Client: A glutamate on a helix of my target, a DNA primase from the Rhizobium/Agrobacterium group, sits amid an acidic patch facing my nanobody.

The target sequence is: MITAINGIPDQFLRPEQDWLNELDMTAFEGRQFNAVYEALSLAITGLSGVMNQPRSKTDRGLKPAGEYLSTMLEFMHSERTRLIETLNHRKPKDDDEAHNRMCLLVQYEAECEDMKVEELAAFVLSLQGNGEAID

The starting nanobody is: EVQLVESGGGLVQAGGSLRLSCAASGRTRSLYAMGWFRQAPGKERTFVARIRWISGITYYADSVKGRFTISRDNAKNTVYLQMNSLKPEDTAIYYCAANIRASPEDEYQYWGQGTQVTVSS

Predicted complex (target, then binder):
Amino acid sequence: MITAINGIPDQFLRPEQDWLNELDMTAFEGRQFNAVYEALSLAITGLSGVMNQPRSKTDRGLKPAGEYLSTMLEFMHSERTRLIETLNHRKPKDDDEAHNRMCLLVQYEAECEDMKVEELAAFVLSLQGNGEAID
Amino acid sequence: EVQLVESGGGLVQAGGSLRLSCAASGRTRSLYAMGWFRQAPGKERTFVARIRWISGITYYADSVKGRFTISRDNAKNTVYLQMNSLKPEDTAIYYCAANIRASPEDEYQYWGQGTQVTVSS
């Protein structure tokens, strides 16, 4: 049975959200994760910068264009997190992949200002434990 | 967007324990961190604990360190707050919150409705 609104099948009601979860990041290899991470990080920085300008917001909130950019920013954050989640669950095939995985996961976690060194160190050591993560 | 539903609040005697749960639904793959905040009557909402979603790294307010433990179950998209050695000053509405952006890391975009915790002397 097809659920529809105004004759439009349900699978087309949010087309931009439907296909995003179908993009397969598990096909990425090695430095491809880094390239996508860097691109998304640049987009996040750029969108954040423009959103803070008067043409995007007032003292009381976002203008319509600022609301659009905020949605794009949320999407870019979502995709960067999905990339890291994909990498987190990948078992590296060799030392080069293991090193690359460790560096990128650490970079993602160390982005905040109040990171505790001992907790970050424990996280790094857990990556050497080859995915024997504490659930 | 992310929806958060808290549970596990209630009335407990001082020295007792409670476990709060917060189930996340919606676009939960965008989670950077989840946390707990609390608001006593007539007071500002204050931070209690947070956990980084992917790494499991935790941070606690000094007032609860050693007594409260935050944890997560990524398979269930659920975060927990185990509250031990409860004191009357822990009485508050406890809110679950989700942060989908790493910066600023103390900015939370999604909030639950809150669950009441009352600690009687």

Consultant: That is the target's Glu109, numbering each chain sequentially rather than by an antibody scheme. Every structure and outcome here is a model's prediction, untested by experiment. Each step edits the nanobody and is compared with the incumbent, the best design so far.

Client: What about arginine 52 to phenylalanine with serine 55 to asparagine, in CDR2?

Consultant: Predicted affinity is lower, so the starting design stays. Arg52 forms a salt bridge and a backbone hydrogen bond with the target's Glu109, and Ser55 also hydrogen bonds to it. The variant cannot be placed reliably. Phenylalanine cannot replace those polar bonds, though either edit could be responsible.

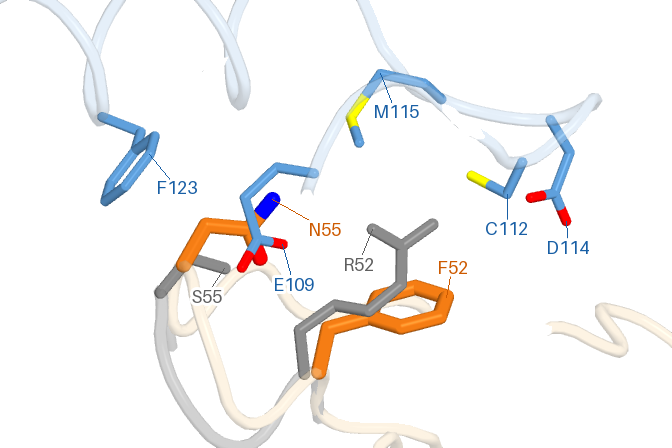
Arginine 52 to phenylalanine and serine 55 to asparagine, overlaid on the earlier pose near target Glu109, with old side chains gray, new ones orange and target residues blue. The close-ups each come from a single predicted structure, whose polar contacts are dashed; a bond that most other predictions lack is treated as absent in the text.

Client: And tyrosine 32 to histidine with tyrosine 110 to asparagine?

Consultant: This pair is predicted to bind more tightly and becomes the incumbent. In CDR1, His32 keeps tyrosine's packing against target Tyr108, adds a hydrogen bond to it and reaches Cys112. In CDR3, Asn110 gives up a hydrogen bond to target Glu74. Histidine looks the likelier contributor, but the edits are not separated.

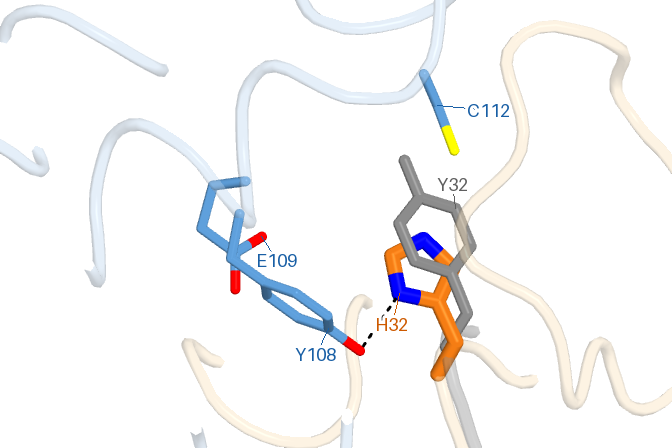
Tyrosine 32 to histidine, beside target Tyr108 and Cys112.

Client: How about leucine 31 to threonine, arginine 52 to glutamine and isoleucine 54 to valine?

Consultant: They are predicted to be tolerated without gain, so the incumbent stays. Position 31 remains peripheral, and Val54 keeps isoleucine's packing around target Ile84 and Tyr108. Gln52 loses the salt bridges to target Glu109 and Asp114. However, the pose shifts, and the nanobody's Ser30 and Trp53 gain hydrogen bonds to target Glu85, which may compensate.

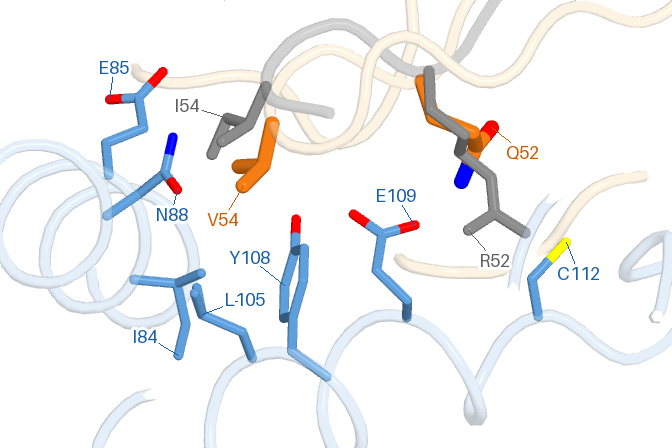
Isoleucine 54 to valine and arginine 52 to glutamine, near target Ile84, Tyr108 and Glu109.

Client: What does serine 30 to histidine do?

Consultant: Predicted affinity is higher, and the edit is carried forward. Serine merely rests against target Ser78. His30 extends along that helix to Thr81 and Arg82, hydrogen bonds to Glu85 and makes a backbone hydrogen bond with Ser78. A larger polar side chain seems to use surface that serine leaves uncovered.

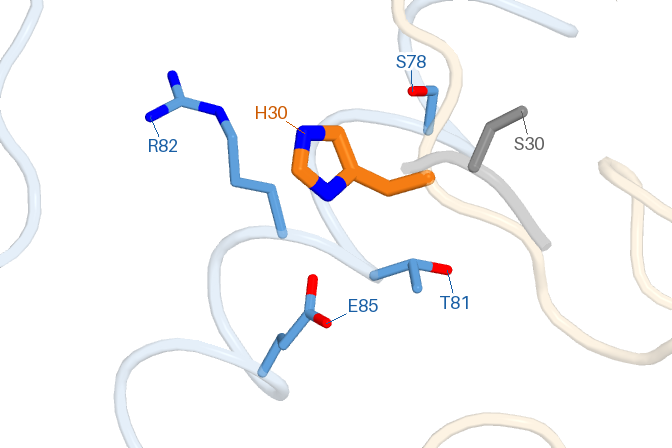
Serine 30 to histidine, with target Ser78, Thr81, Arg82 and Glu85.

Client: And leucine 31 to phenylalanine?

Consultant: Predicted affinity is essentially unchanged, so Leu31 stays. Both side chains only graze target Thr81 and Tyr108, so the ring apparently finds little to grip.

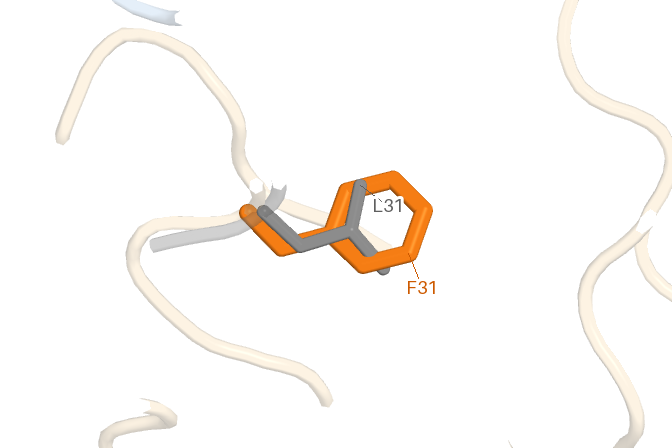
Leucine 31 to phenylalanine, with no target residue near enough to draw.

Client: What about arginine 29 to glycine, also in CDR1?

Consultant: It is predicted to bind much more weakly and is dropped. Its own contacts do not explain this, since both residues only brush the target. However, neighboring His30 loses its hydrogen bonds to target Ser78 and Glu85. Glycine's flexibility may unsettle the loop.

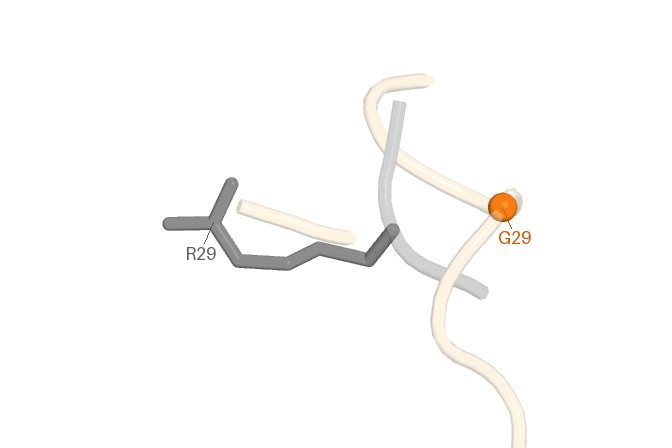
Arginine 29 to glycine, with the old binder overlaid on the new pose and no target residue near enough to draw.

Client: In CDR3, how does arginine 101 to tyrosine fare?

Consultant: The edit is predicted to be damaging, so arginine stays. Tyrosine retains the packing against target Leu73, Glu74 and His77 but loses a hydrogen bond to Ser70. The nanobody's His30 and Ile100 also loosen their hold on target Ser78. A flexible, positive side chain may suit this spot beside a glutamate better than a ring.

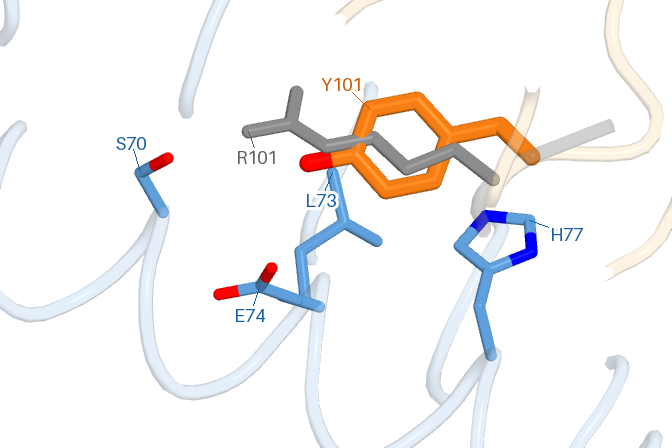
Arginine 101 to tyrosine, beside target Ser70, Leu73, Glu74 and His77.

Client: And leucine 31 to tryptophan with arginine 101 to lysine?

Consultant: Predicted affinity is about level, and the incumbent stands. Trp31 remains at the fringe. Lys101 still lies against target Leu73 and His77 but loses the Ser70 bond and Glu74 packing. That bond therefore seems dispensable, while length and charge may matter more.

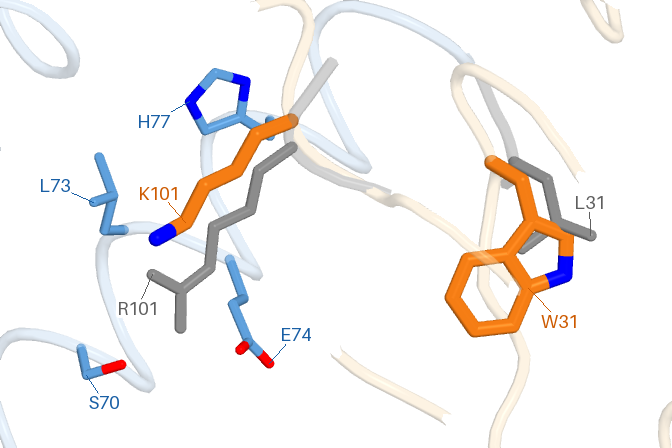
Arginine 101 to lysine and leucine 31 to tryptophan, with target Ser70, Leu73, Glu74 and His77.

Client: What happens with isoleucine 54 to leucine?

Consultant: The variant is predicted to bind more weakly and is set aside. Leucine keeps target Ile84, Asn88 and Tyr108 but trades Thr81 and Glu85 for Leu105, Glu109 and Phe123. The nanobody's Arg50, Ile57 and Tyr59 each lose a contact. Since valine is tolerated in its earlier combination, branching close to the backbone may fit better between these helices.

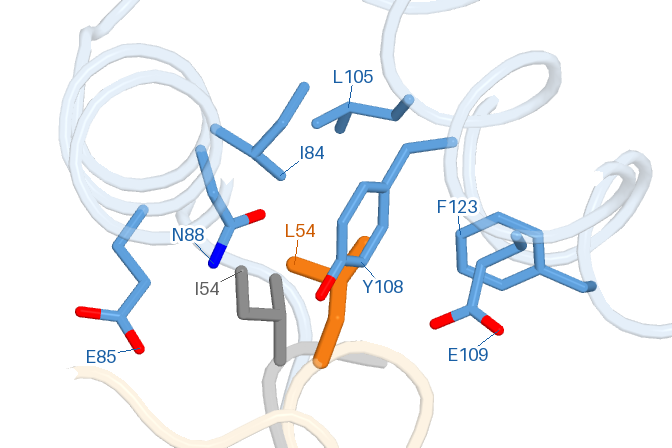
Isoleucine 54 to leucine, among target Ile84, Glu85, Leu105, Tyr108 and Phe123.

Client: How about threonine 58 to proline, tyrosine 59 to valine and isoleucine 100 to proline?

Consultant: Predicted affinity is far lower, and none is kept. Position 58 hardly meets the target either way, but Val59 loses tyrosine's packing on target Lys116, and Pro100 loses isoleucine's on Ser78. The prolines may also distort the backbone, so no single edit can be blamed.

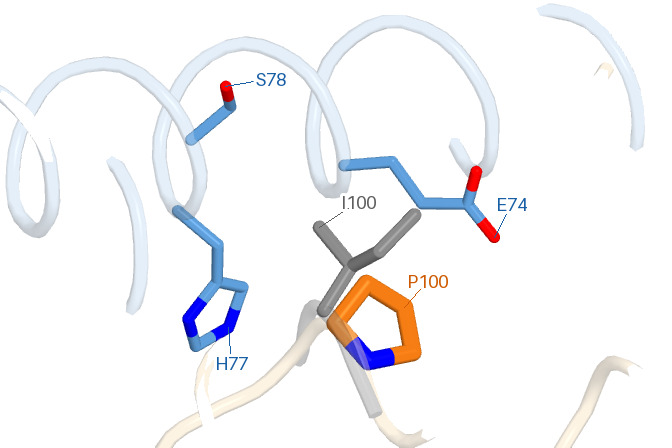
Isoleucine 100 to proline, near target Glu74, His77 and Ser78.

Client: And alanine 33 to serine, tryptophan 53 to serine and isoleucine 57 to valine?

Consultant: Together they are predicted to be advantageous and form the new incumbent. Position 33 has no stable contact either way, Ser53 gives up a glancing touch on target Glu85, and Val57 keeps Met115 and Glu119 but loses Phe123. These contacts do not explain the gain. Elsewhere, the nanobody's Thr28 settles against target Glu74, Phe75 and Ser78, while His32 loses its hydrogen bond to Tyr108, suggesting an indirect rearrangement.

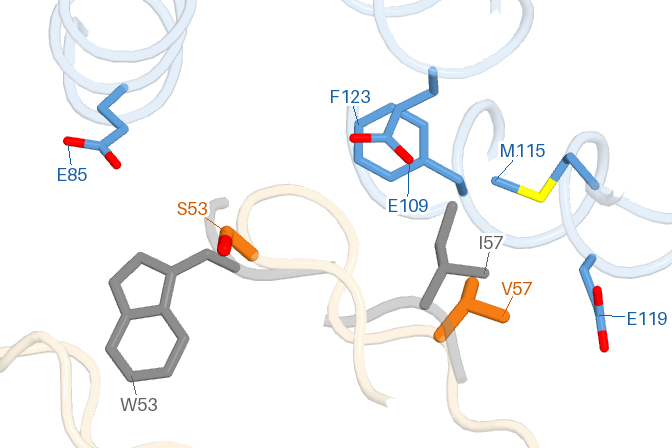
Isoleucine 57 to valine and tryptophan 53 to serine, with target Glu85, Met115, Glu119 and Phe123.

Client: What about arginine 52 to glutamate, serine 55 to asparagine and tyrosine 59 to phenylalanine?

Consultant: The combination is predicted to be severely damaging and is discarded. In the incumbent, Arg52 and Ser55 hold target Glu109, while Arg52 and Tyr59 meet Asp114. No dependable pose emerges for the variant. Glu52 would plausibly be repelled by both acids, although the other edits may contribute.

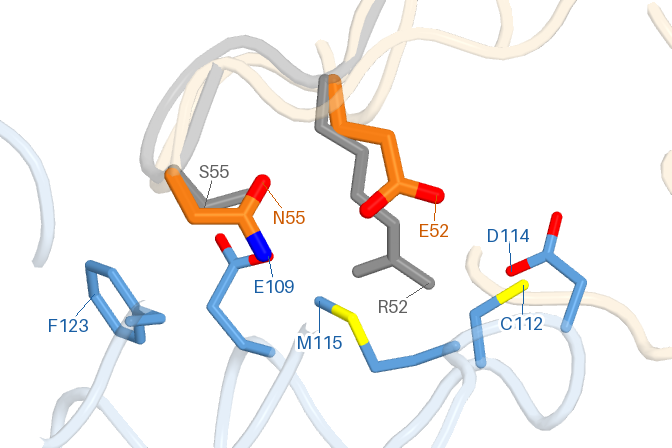
Arginine 52 to glutamate and serine 55 to asparagine, overlaid on the earlier pose near target Glu109 and Asp114.

Client: And arginine 52 to tyrosine alone?

Consultant: It is predicted to bind far more weakly, so Arg52 remains. Again there is no trustworthy pose, and here one edit suffices. Tyrosine cannot form arginine's salt bridges with target Glu109 and Asp114. Given the glutamine result, the ring's bulk probably matters as well as the lost charge.

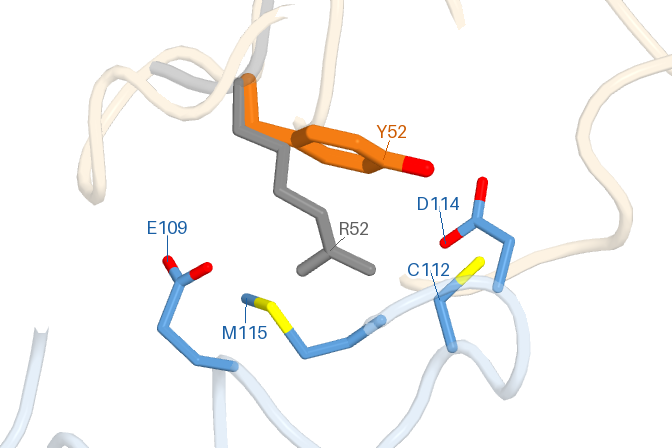
Arginine 52 to tyrosine, overlaid on the earlier pose beside target Glu109, Cys112 and Asp114.

Client: How do tyrosine 59 to asparagine and arginine 101 to histidine do?

Consultant: Predicted affinity is lower, leaving the incumbent in place. Asn59 only skims target Asp114, where tyrosine packs, and His101 keeps His77 but loses Leu73. Both replacements are shorter, and either loss of reach could account for the decline.

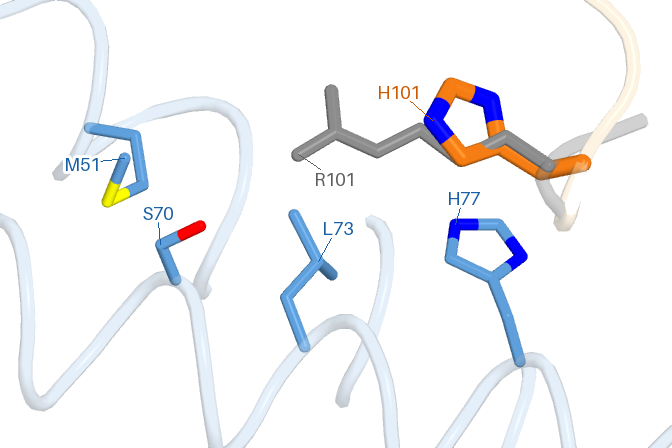
Arginine 101 to histidine, near target Ser70, Leu73 and His77.

Client: And leucine 31 to phenylalanine, glutamate 105 to serine and asparagine 110 to tyrosine?

Consultant: This set is predicted to bind more tightly and is adopted. Phe31 stays peripheral, and restoring Tyr110 recovers the hydrogen bond to target Glu74. Glu105 has no lasting contact, whereas Ser105 hydrogen bonds to target Glu113 and packs against Asp114. The nanobody's Ser103 also bonds to Glu113. Removing a negative charge may let CDR3 approach this acidic loop, though the credit cannot be divided.

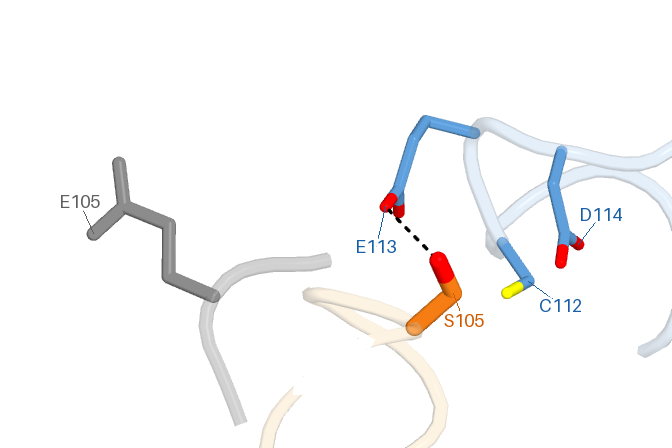
Glutamate 105 to serine, with the old binder overlaid on the new pose beside target Cys112, Glu113 and Asp114.

Client: Which design is best overall?

Consultant: That one, with a confidently modelled interface and far higher predicted affinity than the start. It carries His30, Phe31, His32, Ser33, Ser53, Val57 and Ser105, with position 110 back to tyrosine.

Its sequence is: EVQLVESGGGLVQAGGSLRLSCAASGRTRHFHSMGWFRQAPGKERTFVARIRSISGVTYYADSVKGRFTISRDNAKNTVYLQMNSLKPEDTAIYYCAANIRASPSDEYQYWGQGTQVTVSS

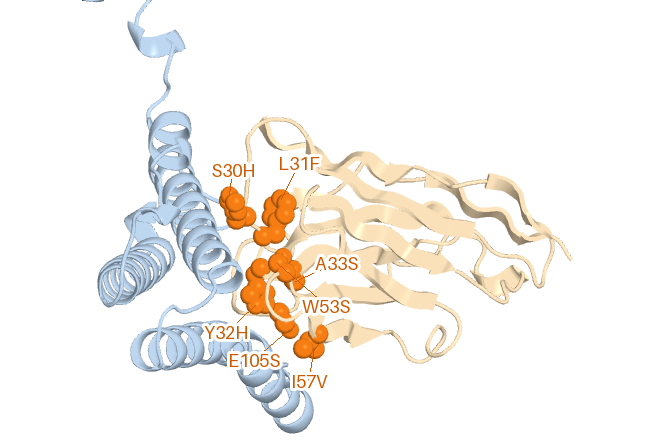
The final complex, with the target pale blue, the nanobody pale orange and side chains that differ from the start as orange spheres.

Client: So what does this target want from a binder?

Consultant: The predictions favor positive charges and hydrogen-bond donors facing its acidic patch. The nanobody's Arg50, Arg52 and Ser55 engage target Glu109 and Asp114, with Tyr59 alongside, and small polar residues at 103 and 105 meet Glu113.

Along the helices, they favor histidine at nanobody position 30, spanning target Ser78 to Glu85, and isoleucine or perhaps valine at 54, between Ile84 and Tyr108. A long, positive side chain suits 101, near target His77. His32 against target Tyr108 and Tyr110 bonded to Glu74 each come from favorable combinations, while position 31 accepts varied side chains.

The predictions argue against glycine at nanobody position 29, leucine at 54 and aromatic rings at 52 or 101. On evidence from combined edits only, they also discourage acids facing the acidic patch, shortening Tyr59, and prolines at 58 and 100.